Interviewer: The target is the phosphonate C-P lyase system protein PhnG, from Hyphomicrobiales.

Target sequence: MIETAETHSFGPLEAKRALALLARADHQTLKQVWDSLPARPHFRKIRGPEVGLVMVKGRIGGGGDPFNLGEASVCRASIETDAGMVGHSYRLGTDKAAAELGAVLHALWQSDDYRQHIESTLLSPIEQRAEAEARTRSQQTVATKVDFFTMVRGED

Starting minibinder: SNGYAIRIVMIIEKKGDIMSLNVVDDKGYSLNVAVLAKKEVLSVDEILQLIHASMAGLWAIDRGKTPEERQAAKKKSEKELAALLFKLAN

Co-folded model of the target and the binder:
Amino acid sequence: MIETAETHSFGPLEAKRALALLARADHQTLKQVWDSLPARPHFRKIRGPEVGLVMVKGRIGGGGDPFNLGEASVCRASIETDAGMVGHSYRLGTDKAAAELGAVLHALWQSDDYRQHIESTLLSPIEQRAEAEARTRSQQTVATKVDFFTMVRGED
Amino acid sequence: SNGYAIRIVMIIEKKGDIMSLNVVDDKGYSLNVAVLAKKEVLSVDEILQLIHASMAGLWAIDRGKTPEERQAAKKKSEKELAALLFKLAN
Repeated sequence: MIETAETHSFGPLEAKRALALLARADHQTLKQVWDSLPARPHFRKIRGPEVGLVMVKGRIGGGGDPFNLGEASVCRASIETDAGMVGHSYRLGTDKAAAELGAVLHALWQSDDYRQHIESTLLSPIEQRAEAEARTRSQQTVATKVDFFTMVRGED
Repeated sequence: SNGYAIRIVMIIEKKGDIMSLNVVDDKGYSLNVAVLAKKEVLSVDEILQLIHASMAGLWAIDRGKTPEERQAAKKKSEKELAALLFKLAN
């Protein structure tokens, strides 16, 4: 028997969906959605925006010492609206303004007043594009699949 | 100062059928998960998703006001991270 209701209830995965989709939006898209809001509430910074570093390491044969496979710049921010809604943003790269906008939109998405607007203008389009891209990549996967260790270093 | 950066170490390892993910930040908070995995390797995009989820989990721990709240946030975040790792690795 399939646990359809709980599996499809979007519990833990839905709680992270908005954060993940916002992280994929570019700065220009976040700004356009922010500018399109019928009302733009005041907010204050709780944390950041700040830039950080993630070191990704692997192990040889499961028993060896870890070795550095690559580094990624990351940026995070947290804000609180004057209505007390708290939003967070975690994204790759160093764009502090995008991180702040992402956090604001995440806070507003949690309210009934803004959720549908943010869903229709930002989250659903990104989700649909990601699904379309995944279908395209699945059709091309054999030719482009690489060891993640090689990809993390990238083409400099 | 260089001291303001978020610093996270993520270790991904495959031993037999088990893929493990161990993450620690510079405050010493950690997430440790292991799942059965069919894949031997993860793509760059899949690793980026794990980075994003790990940051969210570590921050959820950091927001805890008591050791009990932090441990509960850790367990919840590890459950969510394991589910993501399983999805990506299978």

Designer: Every structure and binding effect described here is computed, not measured.

Interviewer: What happens with binder Ile6 to Arg?

Designer: It is predicted to destabilize the complex severely. Ile6, on the binder's first strand, lies against target Glu50, Gly52 and Arg76 and pairs its backbone with target Leu53. The variant cannot be placed reliably, so I can only infer that a positive charge is unwelcome beside Arg76.

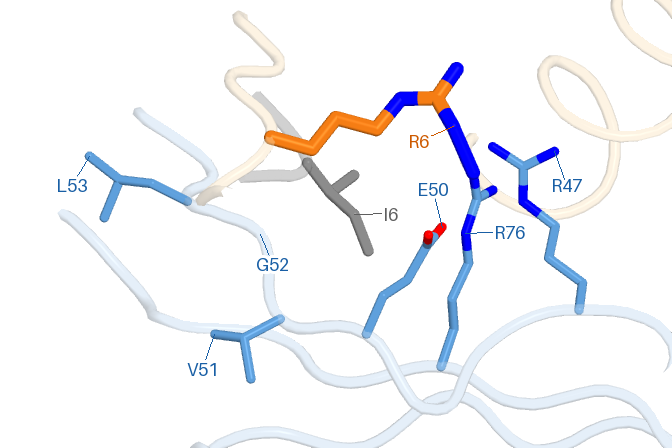
Binder Ile6 to Arg near target Glu50, Gly52 and Arg76, with the old side chain gray, the new one orange and target residues blue. These views use one predicted model apiece and draw its polar contacts as dashes; some don't hold up in repeat predictions, and the text doesn't count them.

Interviewer: And Asp62 to Tyr, in the binder's first helix?

Designer: Computed binding goes down. Asp62 forms a salt bridge with target Arg47, which neutral tyrosine cannot do. That loss may be the cause, though the variant's position on the target is uncertain.

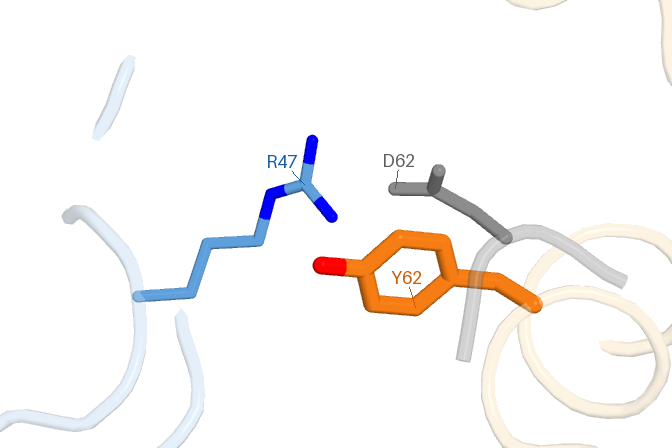
Binder Asp62 to Tyr, with target Arg47.

Interviewer: What about Val9 to Leu, on the binder's first strand?

Designer: Predicted binding is about the same. Valine touches target Lys57, and leucine also reaches target Met55. The binder shifts, bringing its Met10 and Ile51 against target Val56, but the added contacts bring no clear benefit, and valine stays.

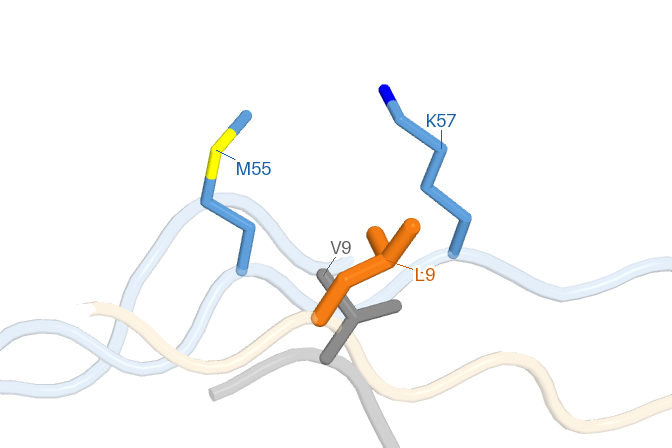
Binder Val9 to Leu, with target Met55 and Lys57.

Interviewer: How does binder Met55 to Tyr fare?

Designer: That variant is predicted to bind far more weakly. Met55 extends from the first helix to target Val74 and Tyr90. No dependable arrangement emerges with tyrosine. Perhaps a flexible, nonpolar chain fits where a rigid ring with a hydroxyl cannot.

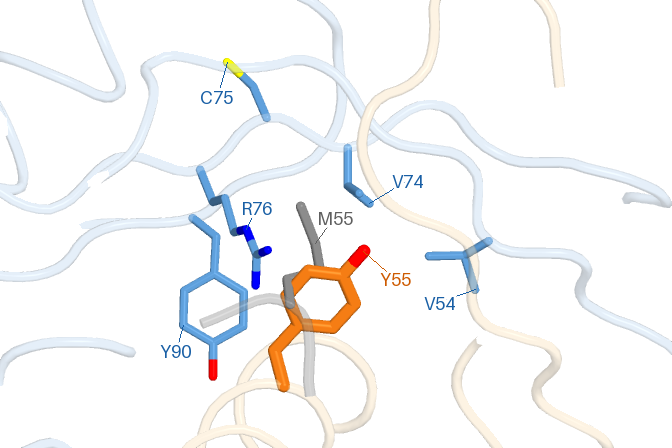
Binder Met55 to Tyr, with target Val54, Val74 and Tyr90.

Interviewer: What does binder Glu13 to Leu do?

Designer: It is computed to be neutral. On the first strand, Glu13 rests against target Arg59 and forms a salt bridge with it. Leucine loses the bridge but touches target Gly58 and Arg59 as the binder moves, so the charge pair seems dispensable. The template, meaning the best design so far, remains the starting sequence.

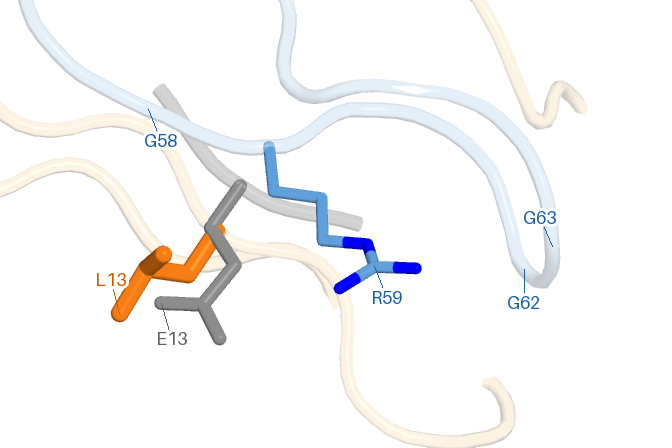
Binder Glu13 to Leu, with target Gly58 and Arg59.

Interviewer: And binder Val9 to Glu?

Designer: Computed binding hardly moves. Glutamate keeps valine's contact with target Lys57 and adds a salt bridge to it. The cost of drawing charged groups away from water may cancel the attraction. The template keeps valine.

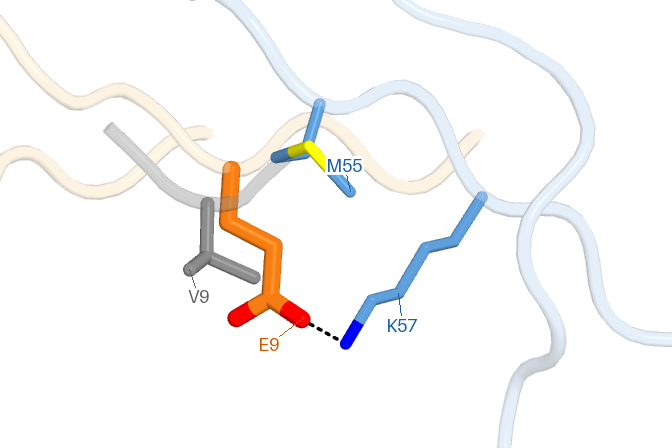
Binder Val9 to Glu, with target Met55 and Lys57.

Interviewer: What comes of His52 to Leu, in the binder's first helix?

Designer: It is predicted to stabilize the complex. Histidine touches target Leu19, Ala20 and Tyr90 and hydrogen bonds to the Tyr90 backbone. With leucine the binder resettles, and the side chain meets target Arg91 and Leu92. Nonpolar contact with that strand plausibly outweighs the lost hydrogen bond. This variant becomes the template.

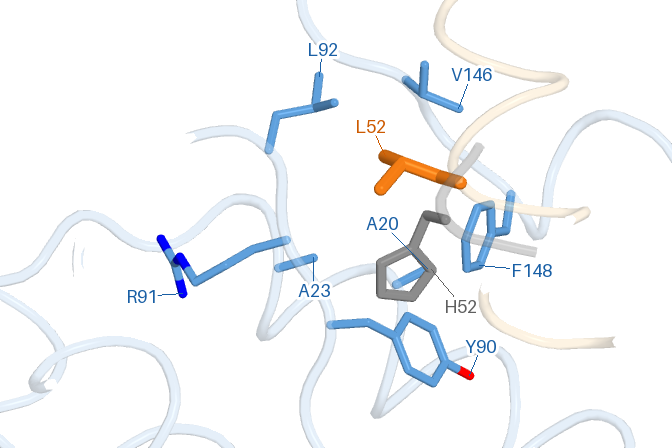
Binder His52 to Leu, with target Ala20, Tyr90, Arg91 and Leu92.

Interviewer: On that template, what about binder Val44 to Gln?

Designer: Predicted binding stays level. Val44, in the first helix, has no consistent partner in this template. Glutamine reaches target Ala143 and Asp147 and hydrogen bonds to the backbone of target Thr144 and Asp147. Meanwhile binder Leu52 trades target Leu92 for Ala23. Gains and losses may offset each other, and the substitution is not kept.

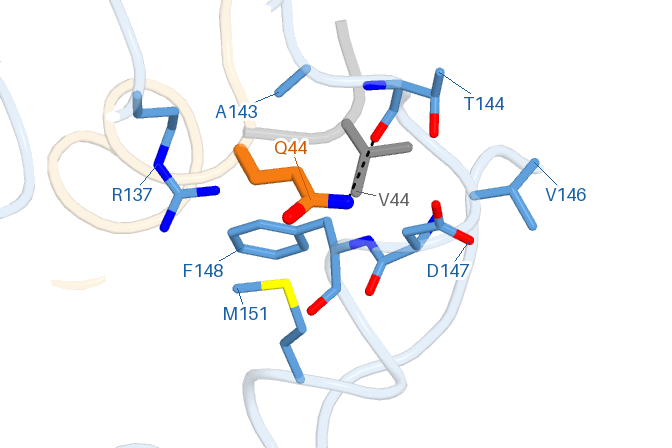
Binder Val44 to Gln, with target Ala143, Thr144 and Asp147.

Interviewer: How does binder Ile6 to Phe turn out?

Designer: Computed binding goes up sharply. Phenylalanine retains the contacts with target Glu50, Gly52 and Arg76 and the backbone bond to Leu53, while adding target Val51 and Val74. The broad ring probably covers this patch more fully. Elsewhere, binder Lys27 is no longer near the like charge of target Arg47, and binder Trp59 loses touch with target Arg76 and Ala77. Phe6 joins Leu52 in the template.

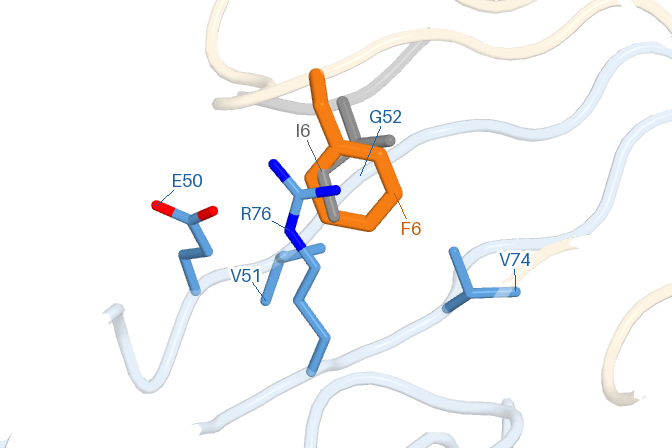
Binder Ile6 to Phe, with target Glu50, Val51, Gly52, Val74 and Arg76.

Interviewer: And Trp59 to Asp, in the binder's first helix?

Designer: The variant is predicted to bind more tightly. Tryptophan leans on target Arg47, His88 and Tyr90. Aspartate forms a salt bridge with Arg47 and a hydrogen bond with Tyr90, which it still touches. The binder shifts, and its Arg63 also hydrogen bonds to Tyr90, while its Ile11, Lys15 and Leu52 draw away from target Pro66, Gly62 and Tyr90, respectively. This polar patch appears to favor matched charge and hydrogen bonding over bulk. Asp59 is carried forward.

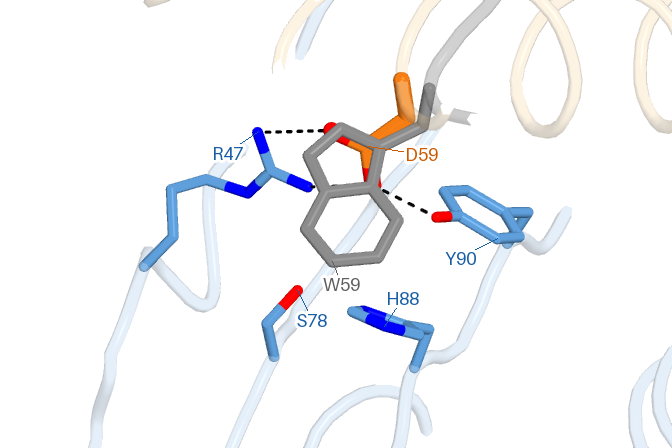
Binder Trp59 to Asp, with target Arg47, His88 and Tyr90.

Interviewer: What is the effect of binder Glu13 to Ala?

Designer: There is little predicted change. Alanine gives up the salt bridge to target Arg59 but still touches that residue, and a shift brings binder Ile11 against target Pro66. As with leucine here, the bridge seems to matter little. The template keeps Glu13.

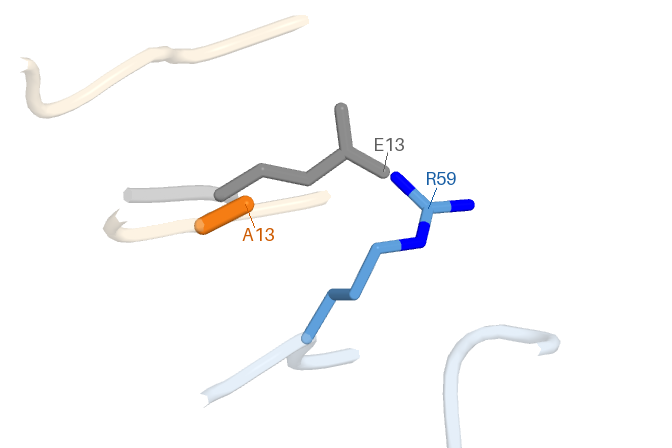
Binder Glu13 to Ala, with target Arg59.

Interviewer: What about Lys38 to Val, in a binder loop?

Designer: It is computed to be neither favorable nor unfavorable. Neither side chain makes lasting contact with the target, which probably explains the indifference. Lysine stays.

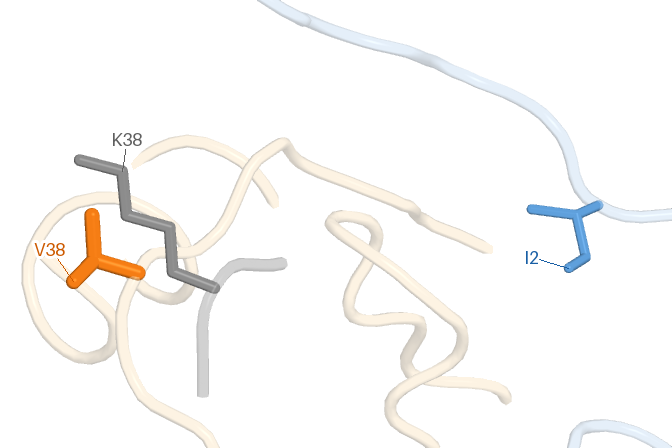
Binder Lys38 to Val, with target Ile2.

Interviewer: And Ala56 to Pro, in the binder's first helix?

Designer: Computed binding holds steady. Proline keeps alanine's contact with target Tyr90 and adds target Leu19. Binder Asp59 gains a salt bridge to target Arg76, while binder Arg63 loses its hydrogen bond to Tyr90. Proline usually strains a helix, but no net penalty appears here. The template retains alanine.

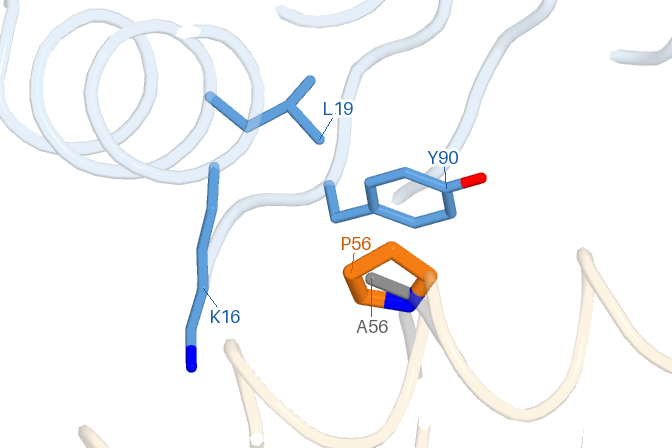
Binder Ala56 to Pro, with target Leu19 and Tyr90.

Interviewer: How about Ile11 to Thr, on the binder's first strand?

Designer: The complex is predicted to be about as stable. Isoleucine only grazes target Lys57 and Pro66, whereas threonine settles against Lys57. This side chain seems peripheral, and the substitution is not adopted.

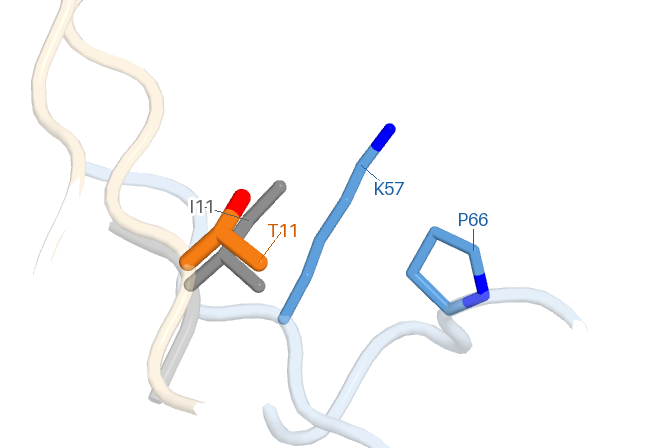
Binder Ile11 to Thr, with target Lys57 and Pro66.

Interviewer: What does binder Phe6 to Tyr give?

Designer: Much the same computed binding. Tyrosine touches the same target residues and keeps the backbone bond to target Leu53, suggesting that the ring is what counts. The binder shifts, bringing its Ile11 to target Pro66, its Lys15 to target Gly62 and its Lys27 back near target Arg47. Phenylalanine stays.

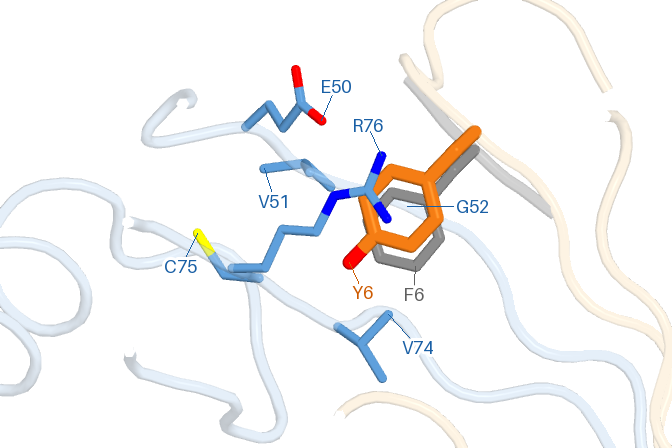
Binder Phe6 to Tyr, with target Glu50, Val51, Gly52, Val74 and Arg76.

Interviewer: Which design is best overall?

Designer: The template carrying His52 to Leu, Ile6 to Phe and Trp59 to Asp. It is predicted to bind far more tightly than the start, and its interface is modelled with confidence.

Final sequence: SNGYAFRIVMIIEKKGDIMSLNVVDDKGYSLNVAVLAKKEVLSVDEILQLILASMAGLDAIDRGKTPEERQAAKKKSEKELAALLFKLAN

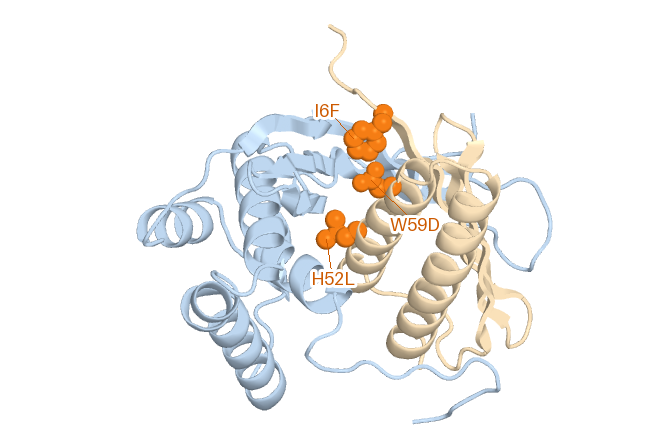
The whole final complex, with the target pale blue, the binder pale orange and the side chains that differ from the start as orange spheres.

Interviewer: So what does this target want from a binder?

Designer: The predictions favor a paired strand with a helix alongside. Binder Ala5, Phe6, Ile8, Met10 and Ile12 make backbone hydrogen bonds along the target from Val51 to Arg59. At binder position 6 the preference is an aromatic ring, either Phe or Tyr.

On the helix, they favor nonpolar Leu52 against target Arg91 and Leu92, and flexible Met55 against target Val74 and Tyr90. Binder Ile47, Leu48 and Ile51 extend that surface, though no variant tests them. Further along, they favor acidic side chains at binder positions 59 and 62, on the side facing target Arg47.

The substitutions to avoid in the binder, by these predictions, are Arg at position 6 and Tyr at 55 or 62. Positions 9, 11, 13, 38, 44 and 56 tolerate the substitutions tried, and extra contacts or salt bridges there do not by themselves raise computed binding.